Student: Which surface of the target, a BppU N-terminal domain-containing protein, does this nanobody cover?

Target: MATDKIRLVQGDTAPQLQLSLTDQRTRRPLDLSAPGTTARLLFREVGADIVKATMPCFAIAGYVDPETGDVDYRPPYDVAGRGGRLAMDWSADALDTAGEFEGEVEVTFPDGRIQTAFAILKFQVREQF

Starting nanobody: QVQLVESGGGLVQAGGSLRLSCAASGYTFRLSAIGWFRQAPGKEREGVAAMNLRRGSTLYADSVKGRFTISRDKGKNTVYLQMDSLKPEDTATYYCAAYTIISPDISLFHWGQGTQVTVSS

A model of the two together, with the target as the first chain:
Amino acid sequence: MATDKIRLVQGDTAPQLQLSLTDQRTRRPLDLSAPGTTARLLFREVGADIVKATMPCFAIAGYVDPETGDVDYRPPYDVAGRGGRLAMDWSADALDTAGEFEGEVEVTFPDGRIQTAFAILKFQVREQF
Amino acid sequence: QVQLVESGGGLVQAGGSLRLSCAASGYTFRLSAIGWFRQAPGKEREGVAAMNLRRGSTLYADSVKGRFTISRDKGKNTVYLQMDSLKPEDTATYYCAAYTIISPDISLFHWGQGTQVTVSS
Repeated sequence: MATDKIRLVQGDTAPQLQLSLTDQRTRRPLDLSAPGTTARLLFREVGADIVKATMPCFAIAGYVDPETGDVDYRPPYDVAGRGGRLAMDWSADALDTAGEFEGEVEVTFPDGRIQTAFAILKFQVREQF
Repeated sequence: QVQLVESGGGLVQAGGSLRLSCAASGYTFRLSAIGWFRQAPGKEREGVAAMNLRRGSTLYADSVKGRFTISRDKGKNTVYLQMDSLKPEDTATYYCAAYTIISPDISLFHWGQGTQVTVSS
């Protein structure tokens, strides 16, 4: 129910963030494979009015089953984005300040519709020693 | 933080063997899978082998089945890739990579700096 907080270190090379998006109506993976589909993560400090960083997300193939840990490339995970899978690499300016942050994923479809992922991602960036 | 350190790369003749090692350290509590990717110059990165750290099941790319074996030390966070019957086409930088599951919809993907494998004719 509660989303675990993603813990990162200020100034570090952070691991790639990977996300699985679900279509809320069908409860199936959100198909992101249509040409022209884009996505981005809007990253801000908790309580701030402004977005600190906007980072592109890109479609990926492959899935790691959270229950079993198995790696899966069978449909729909055989085609980038078809299984709702996105990856994001951190920009240097996103993690230059320690604090509590939140992220929101925004998808833009080829027809221009924008869909915001339902859950807010939560991050804790601790000071580097 | 998870740190992945590869070792065991080098130069080998076609038909030969190498064994790559990957040591995982740091906050490894939530690692669910670990595996190997490779990238040759001018080519896209491709998955080679992966192991489920909880159940021990394995997955191999078709191009390496029967020649490569992924394994691990019991009770340790060290994973190996035994590469037999090496071909010049296996020449690449090999990266150890691992997944941390944060929630059903969120994971972190970690990778090391890579180790070079060169297979000569």

Tutor: It covers two patches. The nanobody's CDR3 pairs backbone to backbone with the target strand from Q16 to S20, while its I106 and L108 rest among the target's I6, P15, L17, L19 and L121. CDR2 and the rest of CDR3 cover the target's stretch from V64 to V71. Numbering is sequential along each chain, with no antibody scheme. All structures and effects on binding here are computed predictions, not measurements.

Student: With the starting nanobody as the working design, what do the replacements R55->V and P104->V do?

Tutor: The mutant ranks far worse and is dropped. R55 formed a salt bridge with the target's D70, and P104 lay against its P66. Valine offers neither the charge nor proline's rigidity, but the model finds no reliable arrangement, so the cause is unclear.

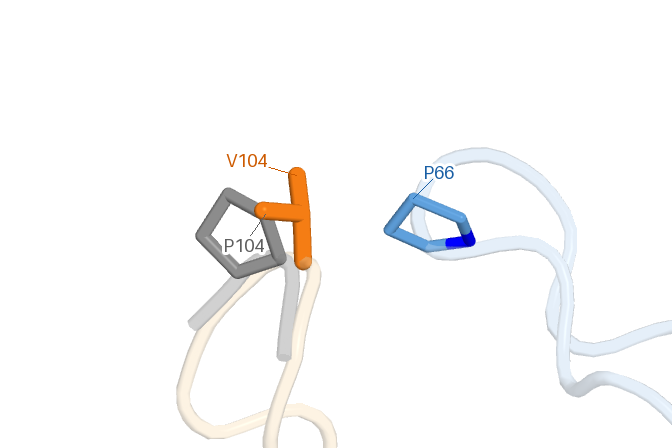
P104->V beside the target's P66, with the old side chain gray, the new one orange and target residues blue. Here and below, any dashes link polar atoms that lie close in one sampled model; some don't hold up in repeat predictions, and the text doesn't count them.

Student: What about N52->T with H110->F?

Tutor: The modelled interface deteriorates. In CDR2, N52 hydrogen-bonded to the target's D70 and T68 backbone, whereas threonine merely touches G69 and D70. The nanobody's S57 also loses its bond to D70. Phenylalanine at 110 meets the target's P15 as histidine did, so CDR2 looks the likelier source of the loss.

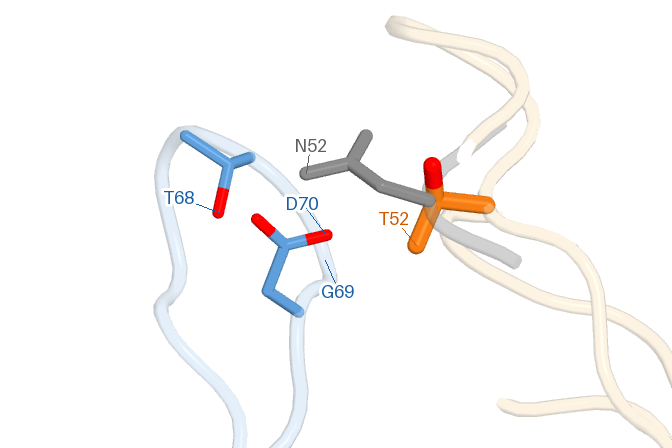
N52->T with the target's T68, G69 and D70.

Student: And A33->N with S107->T?

Tutor: This mutant ranks better and becomes the working design. A33 in CDR1 hardly reached the target, while asparagine sits against its G69. Threonine keeps the backbone bond to the target's Q18. The nanobody shifts: its F37 meets the target's V71 and its Y99 bonds to the G69 backbone, while N52 and R55 give up their polar links to D70. The new seating may explain the gain, though neither replacement can be credited alone.

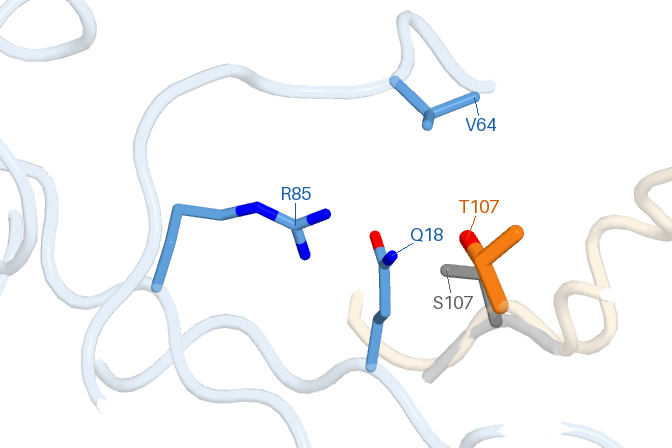
S107->T with the target's Q18, V64 and R85.

Student: How do I102->N, I106->F and L108->V fare?

Tutor: Predicted binding is far weaker, so the working design stays. Phenylalanine at 106 keeps the target's I6 but trades L19 and L121 for D4 and L17. Valine at 108 only grazes I6, P15 and L17, which leucine covered, and asparagine at 102 draws back from the target's D4. The hydrophobic patch seems sensitive to side-chain shape and length.

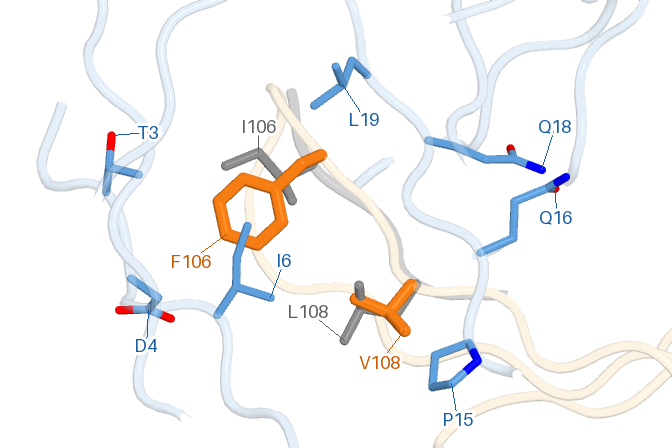
I106->F and L108->V among target residues including I6, P15 and L19.

Student: Suppose we make N33->S, R54->N and Y99->D.

Tutor: That ranks worse. Y99 in CDR3 spanned the target's V64, G69 and V71 and bonded to the G69 backbone. Aspartate keeps only V64, probably a poor neighbor for a charge. Serine at 33 loosens its hold on G69, and position 54 has no lasting contact either way. The nanobody's R55 regains its salt bridge to the target's D70, evidently without making up the loss.

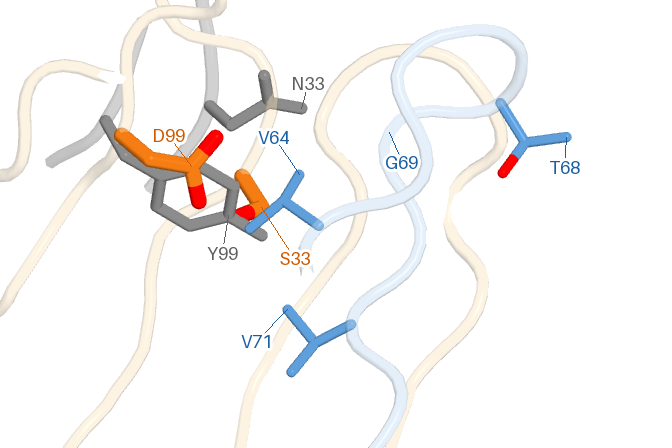
Y99->D and N33->S with the target's V64, T68, G69 and V71.

Student: What happens with T107->P and F109->W?

Tutor: The mutant ranks far worse, with no dependable placement on the target. T107 and F109 bonded through their backbones to the target's Q18 and Q16. Proline has no backbone NH and bends strands, so it plausibly breaks that pairing. Tryptophan's own effect cannot be read here.

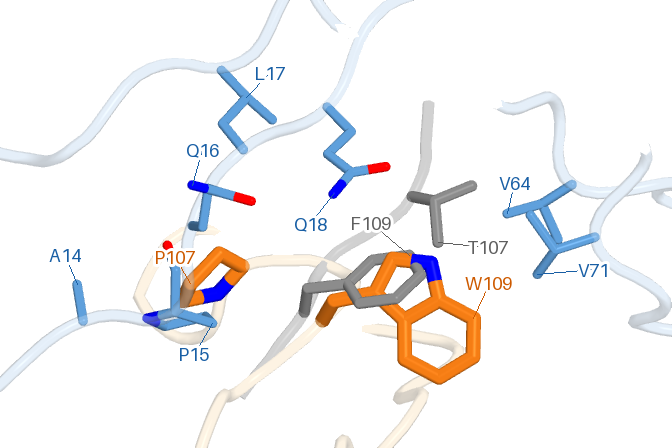
F109->W and T107->P, overlaid on the earlier design's pose, by the target's Q16, Q18 and V64.

Student: And I101->M with F109->H?

Tutor: The modelled interface deteriorates sharply. Methionine touches the target's V64 and P66 as isoleucine did. Histidine keeps the backbone bond to Q16 and adds a hydrogen bond to Q18, but loses V64. The nanobody's F37, Y99 and W111 also shed contacts. A smaller, polar ring may cover this surface too poorly for the added bond to compensate.

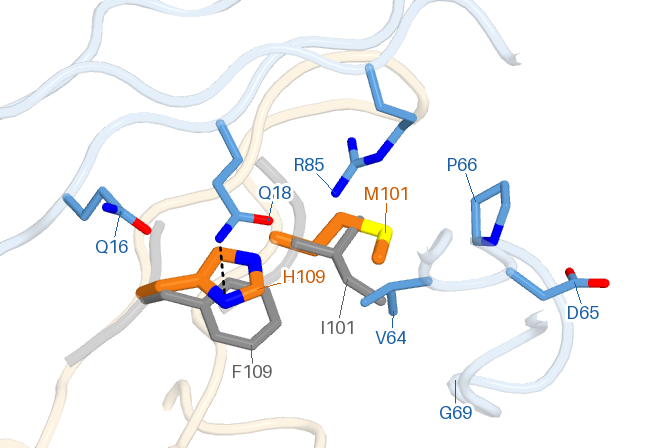
F109->H and I101->M with target residues including Q16, Q18, V64 and P66.

Student: What do Y99->N, S103->T and T107->P give?

Tutor: They give a far worse ranking, and the complex cannot be modelled with confidence. Y99's ring, which covered the target's V64, G69 and V71, is gone, while S103 had only brushed its D4. Both mutants with proline at 107 lose a clear pose, which fits a need for regular backbone opposite the target's Q18.

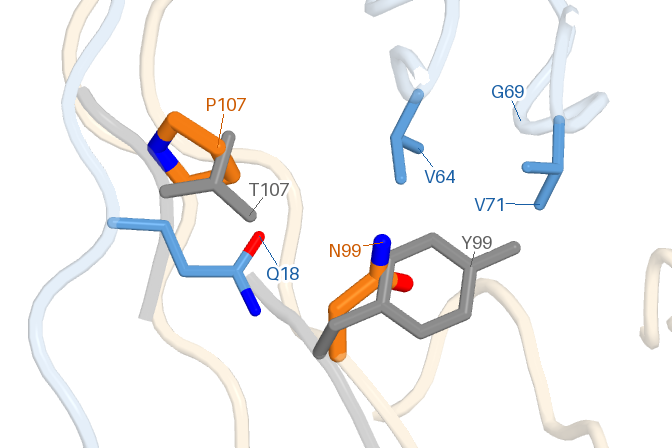
Y99->N and T107->P with the target's Q18, V64, G69 and V71.

Student: How about L59->Y, Y99->L and T107->V?

Tutor: This one is predicted to bind more weakly. Valine at 107 preserves the strand pairing and adds contact with the target's V64. However, leucine at 99 barely reaches V64 and G69 and loses the hydrogen bond, while tyrosine at 59 leaves the target's D70. Hydrophobicity alone apparently cannot replace Y99's reach and hydroxyl.

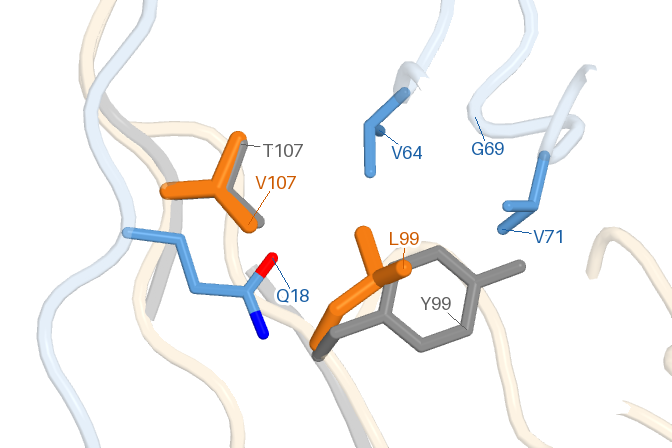
T107->V and Y99->L with the target's Q18, V64, G69 and V71.

Student: What is the effect of T107->S with F109->Y?

Tutor: The pair ranks worse. Both backbone bonds survive, but tyrosine at 109 loses the target's V64. The nanobody shifts, its N52 regaining a bond to the target's D70 while its F37 leaves V71 and its Y99 loses the bond to G69. Either replacement could cause that movement.

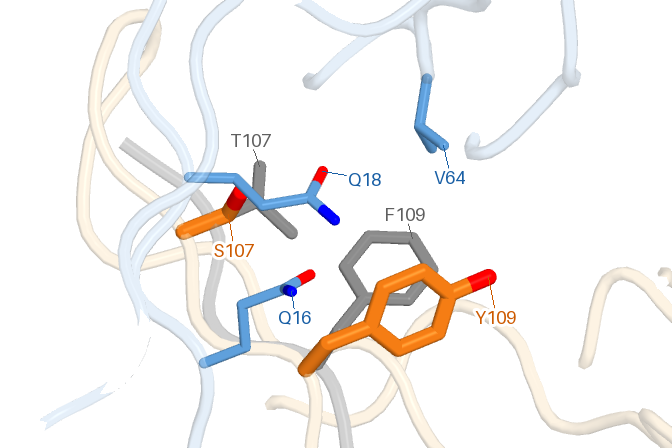
F109->Y and T107->S with the target's Q16, Q18 and V64.

Student: And F109->Y with I106->V?

Tutor: The modelled interface deteriorates. Here tyrosine keeps phenylalanine's contacts, so they reveal no fault at 109. Valine at 106 still meets the target's I6 and L19 but falls short of L121, suggesting that isoleucine's extra carbon helps fill the patch.

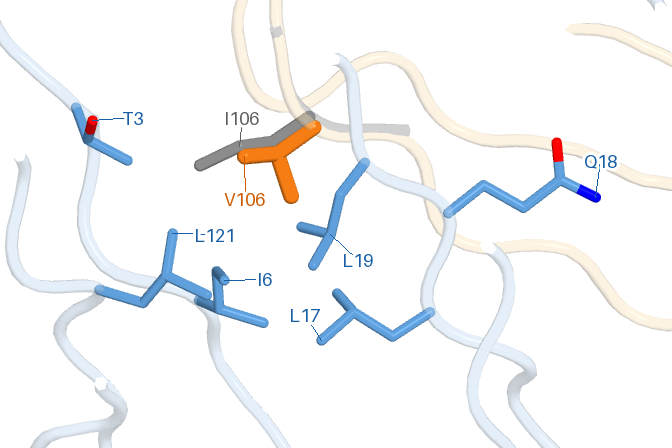
I106->V among target residues including I6, L19 and L121.

Student: What comes of N33->F and H110->G?

Tutor: The ranking falls steeply, and no trustworthy pose emerges. N33 sat against the target's G69, where a large ring might not fit. Glycine removes the side chain that met the target's P15 and makes CDR3 more flexible. Either explanation is conjecture.

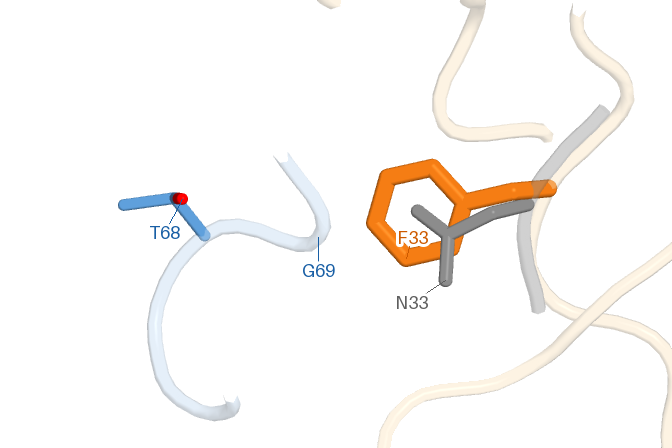
N33->F, overlaid on the earlier design's pose, by the target's T68 and G69.

Student: How do P104->D and F109->W do?

Tutor: The modelled interface improves, and this mutant becomes the working design. Tryptophan keeps the backbone bond to the target's Q16 and the packing on Q18 and V64, and adds a hydrogen bond to Q18. It thus combines histidine's bonding with phenylalanine's coverage, a plausible source of the gain, although its effect is not isolated. Aspartate still touches the target's P66, so proline is dispensable at 104. The result also points to T107->P as the trouble in the earlier tryptophan mutant.

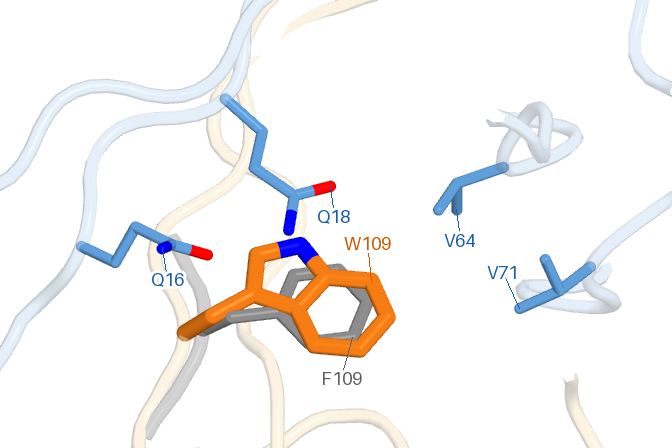
F109->W with the target's Q16, Q18, V64 and V71.

Student: What about I101->Q with I106->E?

Tutor: Binding is predicted to weaken. Glutamine at 101 keeps the target's P66 but loses V64. Glutamate at 106 retains L19 and L121 but loses I6 and F118. Placing a charge among these hydrophobic target residues probably costs favorable interactions with water and returns little.

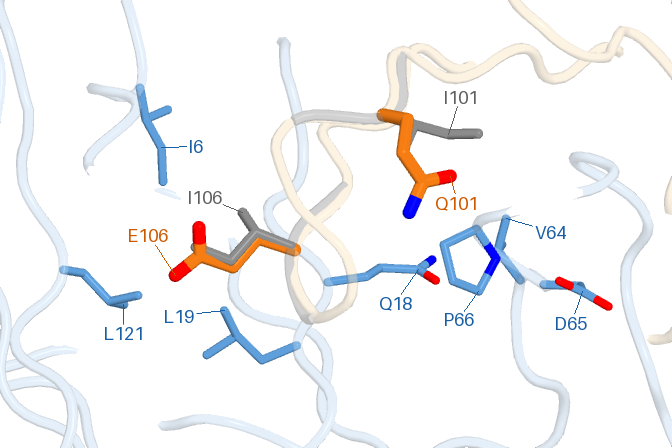
I106->E and I101->Q with target residues including I6, L19, V64, P66 and L121.

Student: And I106->Q with L108->H?

Tutor: That mutant ranks far worse and has no convincing pose. The isoleucine and leucine together covered the target's I6, P15, L17, L19, F118 and L121. Making both polar likely leaves that patch without a suitable partner.

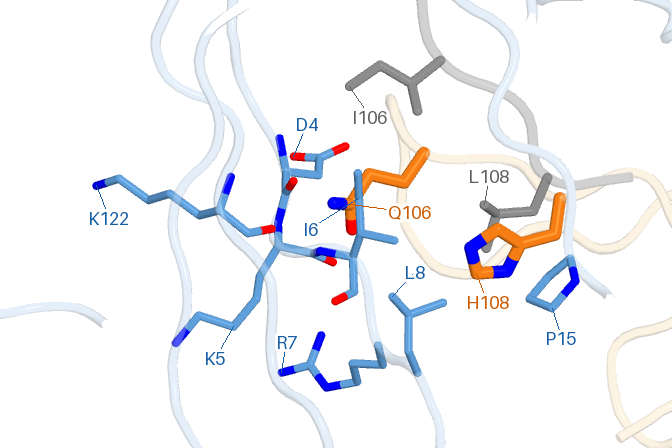
I106->Q and L108->H, overlaid on the earlier design's pose, near the target's I6, L8 and P15.

Student: What do F29->D, I102->T and T107->S do?

Tutor: The mutant is predicted to bind more tightly and takes over as the working design. Position 29 makes no persistent contact, and 102 only skims the target before and after. Serine at 107 keeps the bond to the target's Q18 but loses V64. Elsewhere, the nanobody's N33 gains a bond to the target's T68 backbone and its W109 reaches V71, while its I101 leaves V64. The replaced residues' own contacts do not explain the gain, which may be indirect.

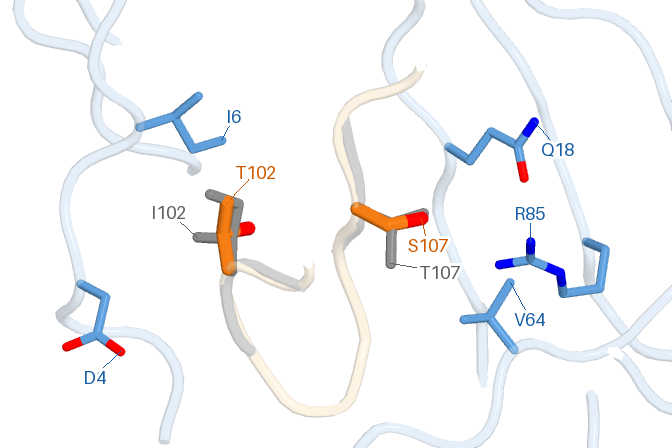
T107->S and I102->T with target residues including D4, I6, Q18 and V64.

Student: How does R54->D with S103->A fare?

Tutor: It ranks far worse. Position 54 has no stable contact in either form, and S103 only grazed the target's P66. Yet the nanobody shifts, and its N33 and N52 both lose their bonds to the target's T68 backbone. Reversing a charge in CDR2, which faces the target's acidic D70, or changing CDR3's shape might be responsible, but the contacts leave the cause open.

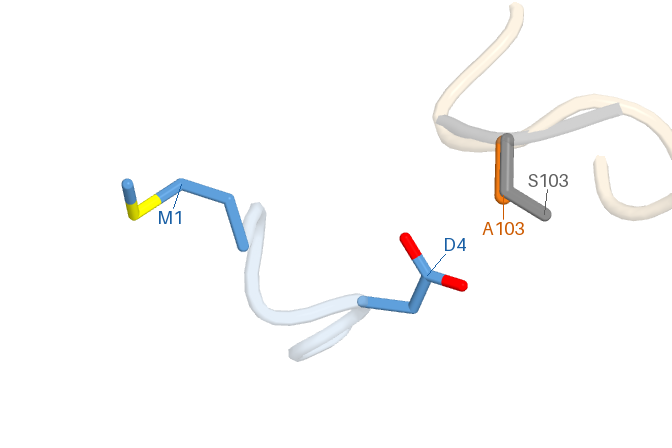
S103->A with the target's M1 and D4.

Student: And N52->G, L59->G and S107->K?

Tutor: The predicted binding is far weaker, with no settled pose. The glycines remove the side chains that met the target's T68 and D70, and lysine puts a long, charged side chain opposite its Q18. Their separate effects cannot be distinguished.

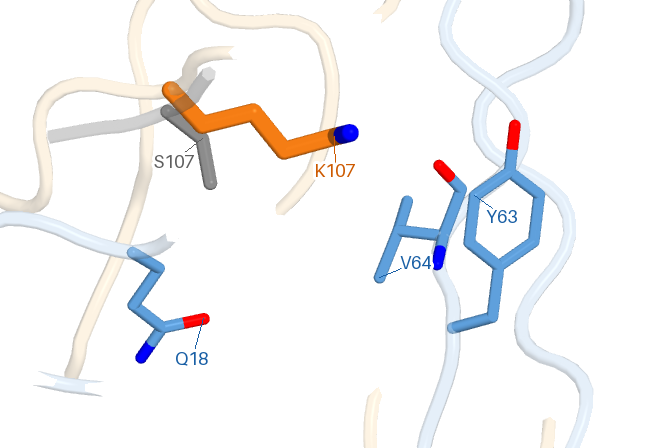
S107->K with the target's Q18, Y63 and V64.

Student: Which design comes out best overall?

Tutor: The one carrying F29->D, A33->N, I102->T, P104->D and F109->W, with 107 back at serine. It ranks far better than the start, and its interface is predicted with confidence.

Its sequence: QVQLVESGGGLVQAGGSLRLSCAASGYTDRLSNIGWFRQAPGKEREGVAAMNLRRGSTLYADSVKGRFTISRDKGKNTVYLQMDSLKPEDTATYYCAAYTITSDDISLWHWGQGTQVTVSS

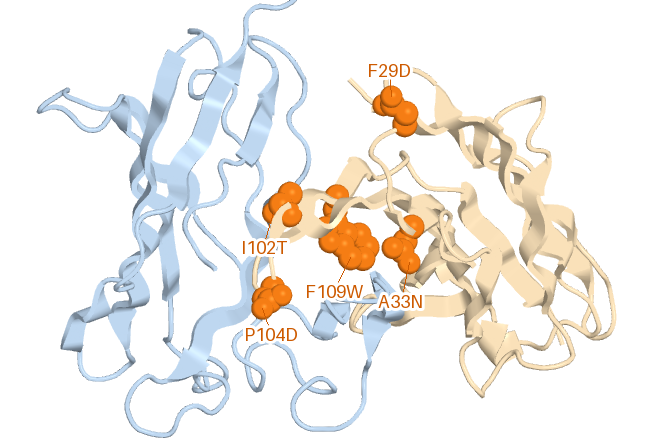
The final complex, with the target pale blue, the nanobody pale orange and the side chains that differ from the start as orange spheres.

Student: So what does this target want from a binder?

Tutor: The predictions favor a CDR3 whose positions 105, 107 and 109 pair with the target's backbone at S20, Q18 and Q16. Serine or threonine suits 107. Isoleucine at 106 and leucine at 108 fill the hydrophobic patch around the target's I6, P15, L17, L19 and L121. At 109 they favor tryptophan, which bonds to the target's Q18 while covering V64 and V71.

On the other patch, they favor tyrosine at 99 and asparagines at 33 and 52, bonding to the target's backbone at G69 and T68, with isoleucine at 101 against its P66. A salt bridge to the target's D70 appears optional.

They disfavor proline at 107, polar or differently sized residues at 106 and 108, smaller side chains at 99, and glycine in place of contacting residues. Because every mutant combines replacements, each of these preferences is an inference.